# Reshaping a nanobody against GroES

The target is the co-chaperone GroES from Oceanospirillales, possibly just one domain of it. The site is a face of beta strands and the loops beside it.

Target sequence: MTQPKPLNNLVLVDRASNPNTSEGGIVLPSTDEPQQSYGTVLDVGDKVTAPVKTGDTVLFSRYSGTEVSFQGKLFVLMREEELLATV

Starting nanobody: EVQLVESGGGLVQAGGSLRLSCVASGITIEYDSLAWYRQPPGNERDWVATITSSGTFYADSVKGRFTVSRDNAKNTLYLQMNSLEPEDTATYYCWDTNNLIWGQGTLVTVSS

In silico complex, binder last:
Amino acid sequence: MTQPKPLNNLVLVDRASNPNTSEGGIVLPSTDEPQQSYGTVLDVGDKVTAPVKTGDTVLFSRYSGTEVSFQGKLFVLMREEELLATV
Amino acid sequence: EVQLVESGGGLVQAGGSLRLSCVASGITIEYDSLAWYRQPPGNERDWVATITSSGTFYADSVKGRFTVSRDNAKNTLYLQMNSLEPEDTATYYCWDTNNLIWGQGTLVTVSS
């Protein structure tokens, strides 16, 4: 098992890397940077009613959700209401 | 100009293997979230696999048979497909989540 299982109305997302991140891991602020992030849905909780499924690319606010580190991998757990769109 | 170009599709017998390539130009994909999708004839596009800096992720239907990887020196994403089944027949697309770009697709046909 290499990923958390989302409960209730949560969605497990793998956030796409920010292209503005330097190789040293230092995030460089930009006033023109979009306030949205994209990611891939890895799993959905059993109470999710939004029309999202594993594999969808979803758009969400850059600051939404809870980042989780699990076995050296980074994930974001989000309530379904925090998802803005599928792509 | 940013492009993703898939290749390696073709006709293969059930039980066979095939390796797909997706070459990126105009961008460096080393840190991107990259994925393979497939669209079976007459059906919706389905997610197959994703590779990120954090690891690799697979749809249940391909787990154990397909392996996604990348070669940063060649700016290329790969999909190794083993133990192919007729249900794997589809057009396979490369996707870059960071740049929101699709490739043109490469057709894989698995005969029984």
């Amino acid at each position: 098992m290499t990923q958390p299982k989302p409960l209730n109305n949560l969605v497990l997302v793998d956030r796409a890397s920010n292209p503005n991140t330097s190789e040293g891991g230092i995030v460089l602020p930009s006033t023109d940077e979009p306030q949205q992030s994209y990611g891939t849905v890895l799993d959905v909780g059993d109470k999710v009613t939004a029309p999202v499924k594993t594999g969808d690319t979803v758009l969400f606010s850059r600051y939404s959700g809870t980042e989780v580190s699990f076995q050296g991998k980074l994930f974001v757990l989000m309530r379904e209401e925090e998802l803005l769109a599928t792509v | 100009e940013v492009q993703l170009v898939e290749s390696g599709g073709g006709l293969v017998q059930a039980g066979g293997s095939l390796r797909l390539s997706c070459v990126a130009s105009g961008i460096t994909i080393e840190y991107d979230s990259l994925a393979w999708y497939r669209q079976p004839p007459g059906n919706e596009r389905d997610w197959v696999a994703t590779i990120t800096s954090s690891g690799t992720f697979y749809a249940d239907s391909v787990k154990g048979r397909f392996t996604v990887s990348r070669d940063n020196a060649k700016n290329t994403l790969y999909l190794q497909m083993n133990s192919l089944e007729p249900e794997d027949t589809a057009t396979y697309y490369c996707w870059d989540t960071n740049n929101l770009i699709w490739g043109q697709g490469t057709l894989v046909t698995v005969s029984s």

All structures and effects come from a model that predicts and rates the interface; none is measured. Numbering is sequential along each chain and follows no antibody scheme.

At the start, the binder's CDR2 lies over target D14, L42, K73 and F75. CDR1 and CDR3 meet target A16, S17, Y38, T57 and V87, while binder framework residues Y37 and W47 sit around target G55. Each mutant is made from, and compared with, the best design so far, called the reference. Replacements are always in the binder.

## E30R/T97I

Binder E30 has no steady target contact, and T97 rests against target A16 and Y38. What follows from reversing the charge of the first and making the second nonpolar?

Result: Predicted affinity is lower, and the starting design remains the reference. The mutant cannot be placed reliably, so contacts do not reveal which replacement is responsible.

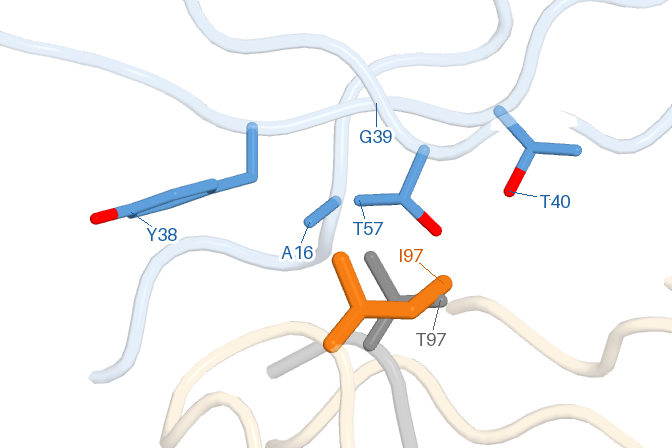
T97I beside target A16 and Y38, with the old side chain gray, the new one orange and target residues blue. The close-ups each come from a single predicted structure, whose polar contacts are dashed; the description keeps to bonds found in a majority of the models.

## S33T/T52R/S53H/W95H

Binder S33 touches target A16, T52 touches target D14, and S53 grazes target S17. Binder W95 hydrogen-bonds to target T57 and lies against it and V87. How does enlarging the small residues while shrinking the tryptophan fare?

Result: Computed binding goes down, with no dependable pose. Arginine may crowd position 52 and histidine may cover too little at 95, but neither is tested alone.

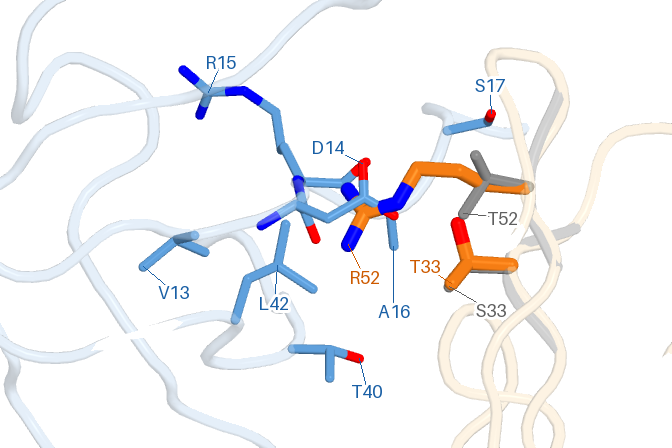
T52R and S33T overlaid on the reference pose, near target D14, A16 and S17.

## Y31L/S33F/N98E/L100F

Binder N98 and the backbone of Y31 hydrogen-bond to target S17, while S33 and L100 touch target A16 and Y38, respectively. What happens when aromatic bulk is redistributed and an acid is added?

Result: The combination is predicted to destabilize the complex, and its geometry is uncertain. One possibility is that phenylalanine overfills the space at position 33.

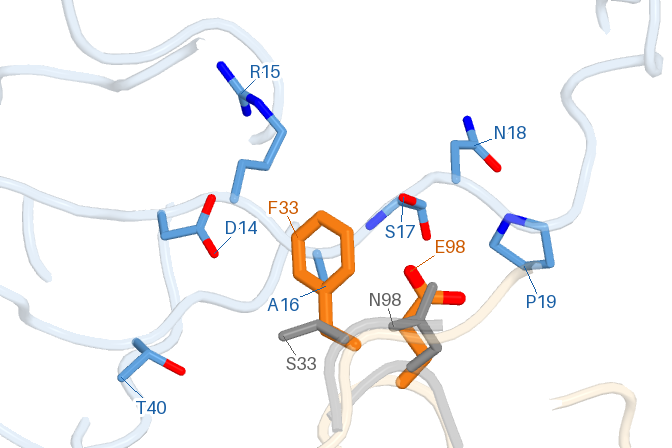
N98E and S33F overlaid on the reference pose, near target A16, S17 and N18.

## Y31G/T52V/N98Y/L100M

Binder Y31 and N98 bond to target S17, T52 meets target D14, and L100 meets target Y38. Do glycine, valine, tyrosine and methionine suit these places?

Result: The predicted effect is negative, and no clear arrangement emerges. Valine resembles threonine in shape but lacks its hydroxyl, which could matter beside the acidic target D14.

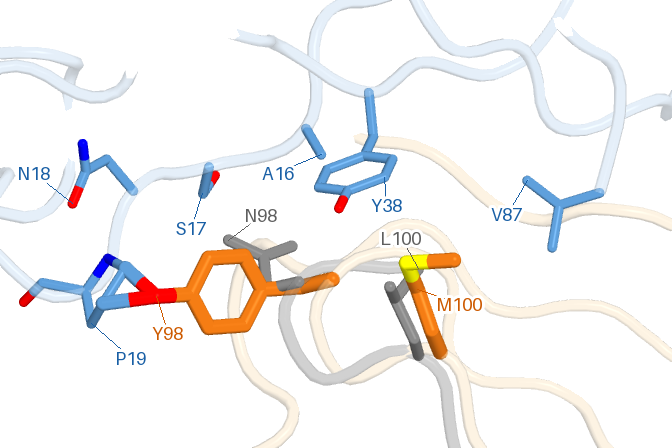
N98Y and L100M with target S17, P19 and Y38.

## Y31F/T56R/T97P/L100K

Binder Y31 bonds through its backbone to target S17, T56 skims target K73, and both T97 and L100 lean on target Y38. What do a phenylalanine, a proline and added positive charge do?

Result: They are predicted to diminish binding. Without a trustworthy pose, repulsion from target K73 and a proline-constrained CDR3 are only guesses at the cause.

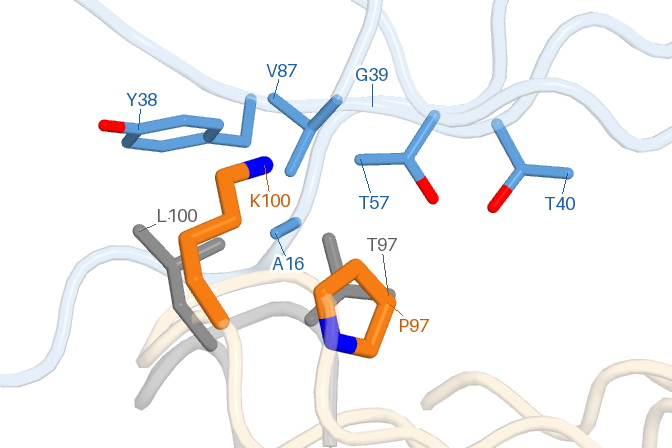
T97P and L100K overlaid on the reference pose, near target A16, Y38 and V87.

## S53T/G55N

Binder S53 and G55 only brush target S17 and K73, respectively. How do larger polar residues fare here?

Result: Predicted affinity is lower, and the binder's placement is unresolved. Such light contacts do not explain the loss, though the CDR2 turn may rely on glycine's flexibility.

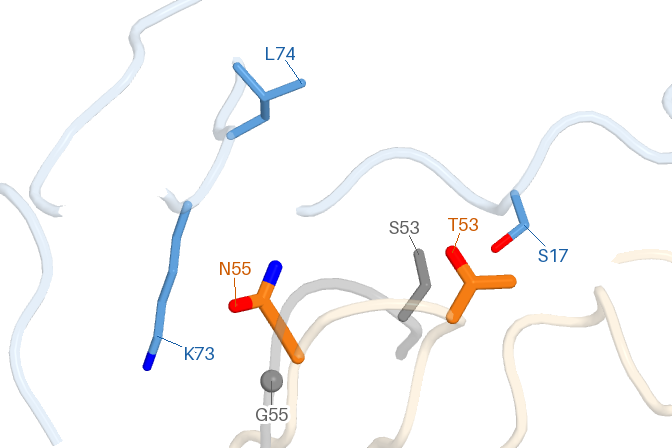
G55N and S53T with target S17, K73 and L74.

## S33K/T56N

Binder S33 sits against target A16, and T56 just reaches target K73. What is the effect of lysine and asparagine in their places?

Result: Computed binding goes down, and the model settles on no firm pose. A long, charged side chain may fit poorly where the small serine sits.

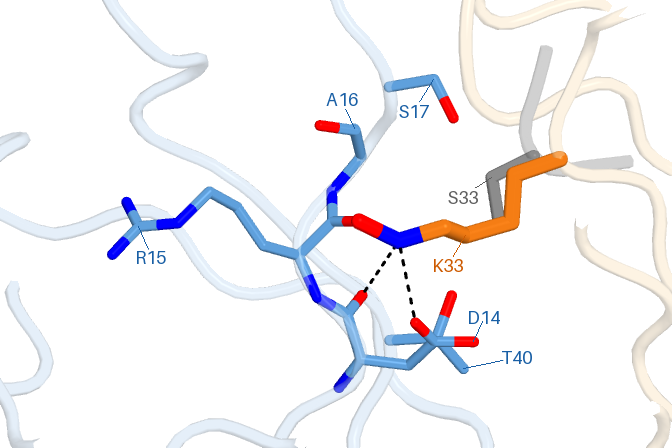
S33K with target D14, A16 and S17.

## Y31I/T52Q/T56M/N98T

Binder Y31 and N98 hydrogen-bond to target S17, T52 touches target D14, and T56 grazes target K73. What comes of branched residues at the first pair and longer ones at the second?

Result: This mutant is predicted to destabilize the complex. Its contacts cannot be read reliably, but glutamine may be too long for position 52.

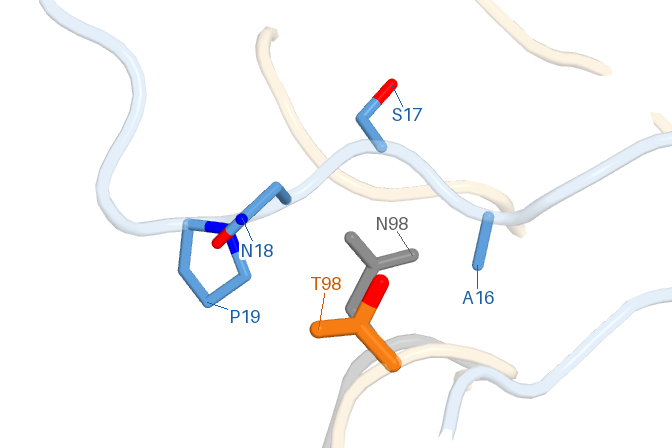
N98T overlaid on the reference pose, near target S17, N18 and P19.

## F57Q/L100V

Binder F57 nestles among target D14, L42, K73 and F75, and L100 lies against target Y38. How do a polar amide and a shorter hydrophobic side chain compare?

Result: The predicted effect is negative, with no convincing pose, so the starting design is still the reference. Glutamine plausibly cannot replace the ring's broad nonpolar surface.

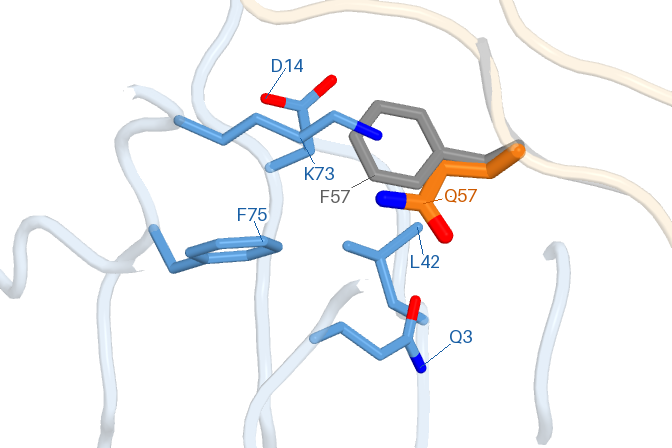
F57Q overlaid on the reference pose, near target D14, L42, K73 and F75.

## T52S/T97I

Binder T52 presses against target D14, and T97 against target A16 and Y38. What happens when one threonine loses its methyl group and the other becomes isoleucine?

Result: Predicted affinity is much higher, and this mutant becomes the reference. Binder S52 hydrogen-bonds to target D14, while I97 touches target A16 but no longer Y38. Elsewhere, binder S54 gains a hydrogen bond to target D14, S33 gains one to the backbone of target S17, and W47 reaches target T40.

Dropping the methyl may let CDR2 bring its hydroxyls closer to the carboxylate. T97I lost ground when paired with E30R, so context matters, and neither replacement can take sole credit here.

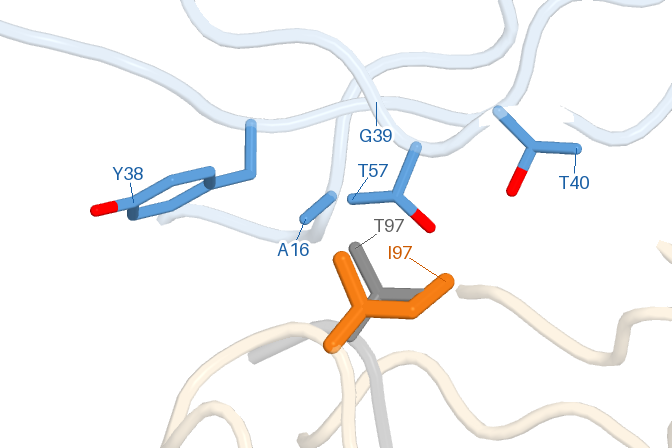
T97I with target A16, Y38 and T40.

## S54A/T56V/F57Y/L100I

Binder S54 now hydrogen-bonds to target D14 and the L74 backbone, and the backbone of binder T56 bonds to target K73. Binder F57 and L100 keep their earlier partners. What follows from removing hydroxyls at 54 and 56, adding one at 57 and reshaping 100?

Result: Computed binding goes down sharply. Binder A54 makes only glancing contact, and V56 has no steady partner. Binder Y57 hydrogen-bonds to target D14 but leaves K73 and F75, while binder I100 keeps target Y38 and T50 gains target T40. The new bond apparently cannot repay what CDR2 loses along target residues 73 to 75.

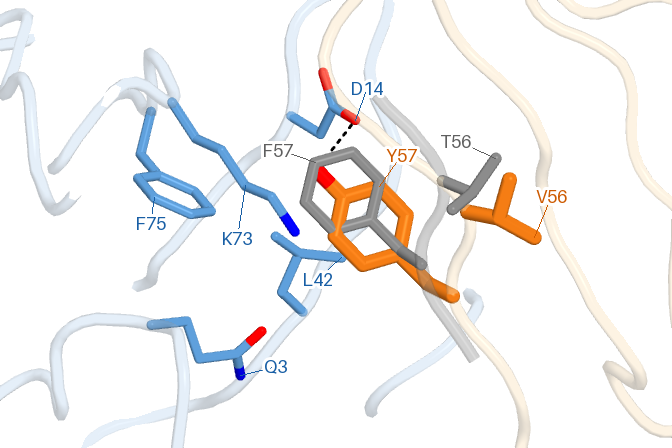
F57Y and T56V with target D14, L42, K73 and F75.

## T50V/S54Q/F57I/N98V

Binder T50 grazes target D14 and T40, S54 bonds to target D14 and L74, F57 covers the patch around target L42, and N98 bonds to target S17. How does glutamine at 54 fare with branched nonpolar residues at the others?

Result: The set is predicted to diminish binding greatly, and no credible pose remains. Losing both the small serine and the aromatic ring may undo the fit of CDR2.

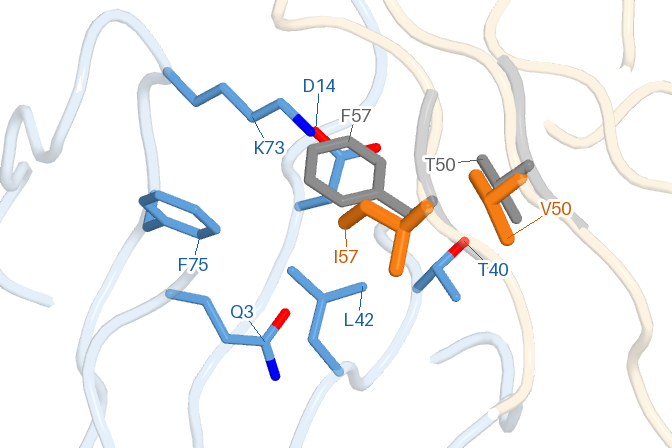
F57I and T50V overlaid on the reference pose, near target D14, T40, L42 and F75.

## S52R/F57L/N98Q/L100P

Binder S52 and N98 hydrogen-bond to target D14 and S17, respectively. Binder F57 covers the patch around target L42, and L100 touches target Y38. What do arginine, leucine, glutamine and proline bring?

Result: Predicted affinity is far lower, and the arrangement is uncertain. Arginine complements target D14 in charge but is probably too long here, although the other replacements could also contribute.

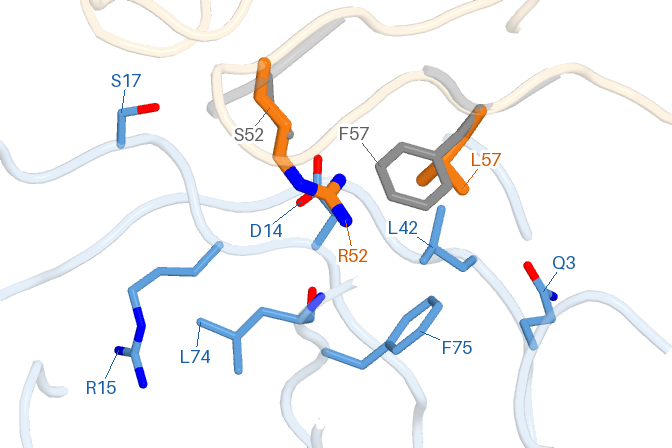
F57L and S52R overlaid on the reference pose, near target D14, L42 and F75.

## S52Y/F57L

Binder S52 hydrogen-bonds to target D14, and F57 contacts target D14, L42, K73 and F75. What if the aromatic ring sits at 52 instead of 57?

Result: The predicted effect is strongly negative, and the binder shifts. Its Y52 lies against target D14 and L42, and its L57 against target L42 and T54. Binder S54 picks up target K73, but S33 leaves target A16 and S17, and Y37 loses its bond to target G55. Bulk at 52 may push the binder out of register, costing contacts beyond the edited loop.

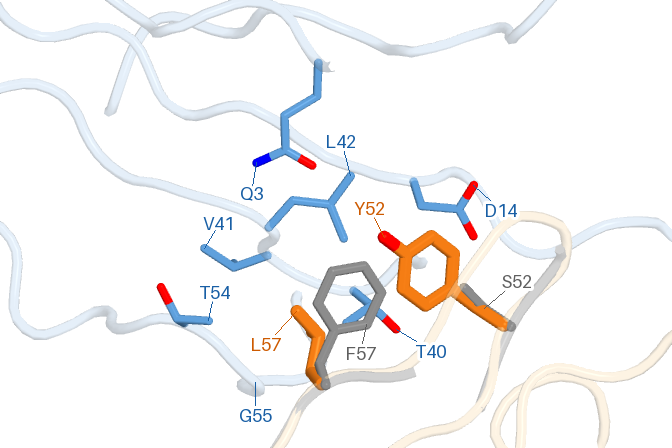
F57L and S52Y near target D14, L42 and T54, with the old binder overlaid on the new pose.

## T28S/N98G

Binder T28 has no lasting target contact, while N98 hydrogen-bonds to the backbone of target S17. What does trimming both do?

Result: Computed binding is essentially unchanged, and the reference stays. Binder S28 still has no partner, and G98 only skims target S17, P19 and Y38. Binder T50 gains a hydrogen bond to target T40, while S54 loses its packing against target L74 and T56 its bond to target K73. The asparagine's bond seems dispensable, or its loss is offset.

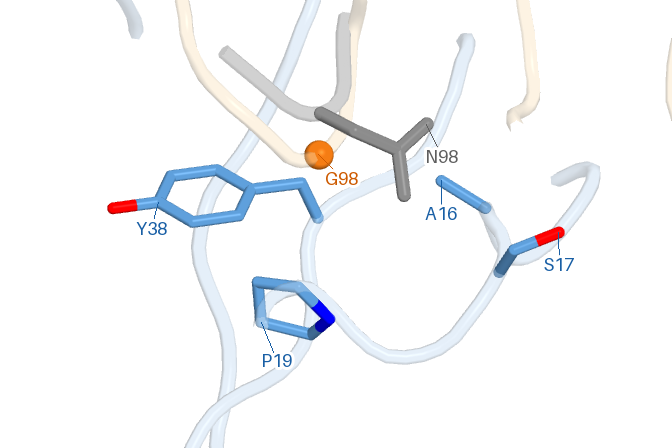
N98G with target S17, P19 and Y38.

## T28S/Y31K/D32L/N98V

Binder T28 and D32 lack steady target contacts, while Y31 and N98 hydrogen-bond to target S17. How do serine at 28, lysine at 31 and nonpolar residues at 32 and 98 fare?

Result: Together they are predicted to boost binding, and this mutant becomes the reference. Binder L32 rests on target P19 and V98 on target N18, while K31 merely brushes that loop and S28 stays free. Binder T50 gains a hydrogen bond to target T40, and S54 loses its bond to target D14.

Nonpolar packing on the target loop may outweigh the lost bonds. No replacement is isolated, and N98V did not rescue the earlier mutant that also altered CDR2.

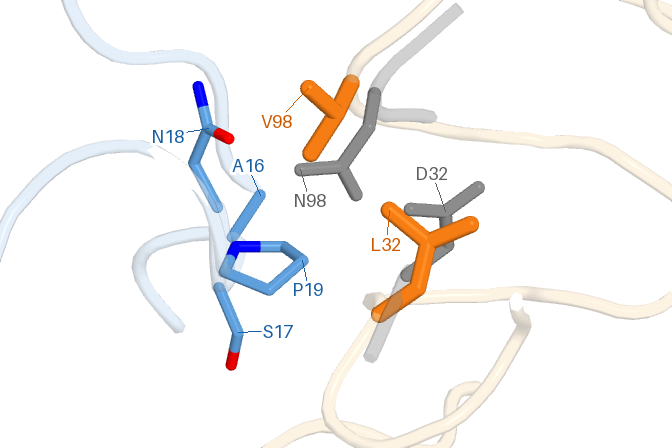
N98V and D32L with target S17, N18 and P19.

## L32F/S33T

Binder L32 touches target P19, and S33 touches target A16 while hydrogen-bonding to target S17. What is the effect of enlarging both?

Result: Predicted affinity is lower, although both new residues keep those contacts. Binder I97 gains target G39 and T57, but T50 loses its bond to target T40 and W95 its packing against target T57. The added bulk may disturb the fit on the neighboring strands.

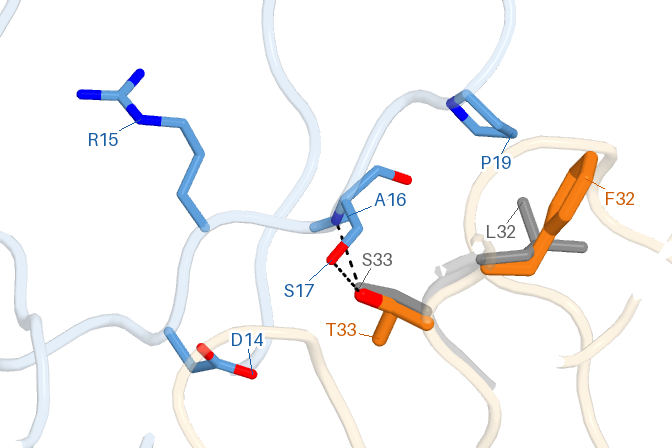
S33T and L32F with target A16, S17 and P19.

## L32Y/T50D/S52Q/L100I

Binder L32 and L100 lie against target P19 and Y38, while binder T50 and S52 hydrogen-bond to target T40 and D14. What happens when the leucines are exchanged and the hydroxyls give way to an acid and an amide?

Result: The mutant is predicted to destabilize the complex severely, leaving no reliable pose. Aspartate at 50 might repel target D14, and glutamine may crowd position 52.

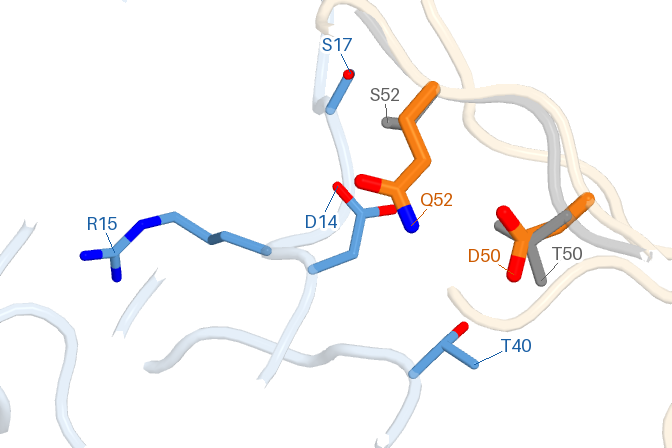
S52Q and T50D overlaid on the reference pose, near target D14 and T40.

## T50Q/T56W/W95Q/V98L

Binder T50, the T56 backbone and W95 hydrogen-bond to target T40, K73 and T57, respectively, and binder V98 touches target N18. What follows from removing the ring at 95 and enlarging the rest?

Result: Computed binding goes down steeply, and the reference stands. The pose is too uncertain to assign a cause, though glutamine probably cannot match tryptophan's coverage of target T57.

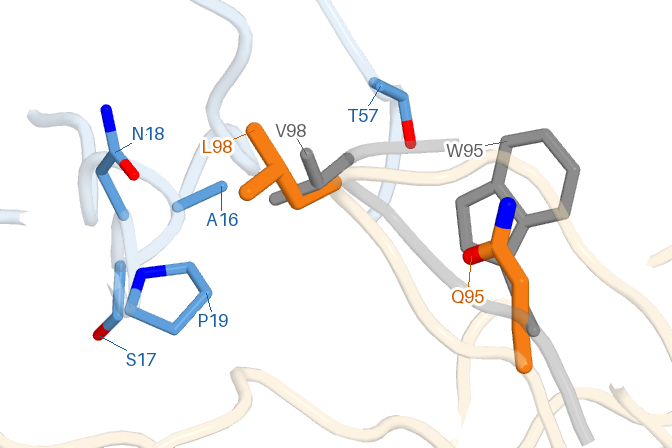
V98L and W95Q with target N18, P19 and T57.

## The best design and what the target wants

The best design carries T52S/T97I and T28S/Y31K/D32L/N98V. Its predicted affinity is much higher than that of the start, and its interface is modelled with confidence.

Final sequence: EVQLVESGGGLVQAGGSLRLSCVASGISIEKLSLAWYRQPPGNERDWVATISSSGTFYADSVKGRFTVSRDNAKNTLYLQMNSLEPEDTATYYCWDIVNLIWGQGTLVTVSS

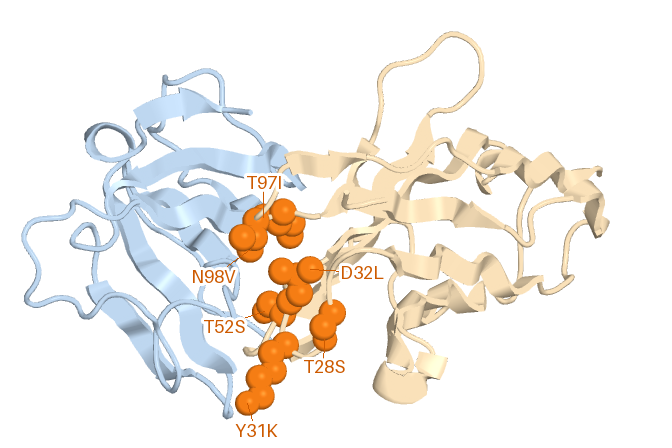
The whole final complex, with the target pale blue, the binder pale orange and side chains that differ from the start as orange spheres.

The predictions favor small hydroxyl side chains at the heart of the interface: binder S52 facing target D14, T50 facing target T40, and S33 facing target A16 and S17. Binder S54 and the T56 backbone add hydrogen bonds to target L74 and K73.

Around these, they favor keeping the aromatic residues: binder F57 on target D14, L42, K73 and F75, W95 on target T57, and framework Y37 and W47 around target G55. Medium-sized nonpolar side chains suit the adjoining surface, with binder L32, I97, V98 and L100 on target P19, A16, N18 and Y38, respectively.

The predictions disfavor mutants that enlarge binder position 33 or 52, or that replace T50, S54, F57, W95 or L100. A complementary charge or an extra hydrogen bond does not appear to make up for a poor fit. Because every mutant combines replacements, these preferences are inferences from patterns rather than effects of single residues.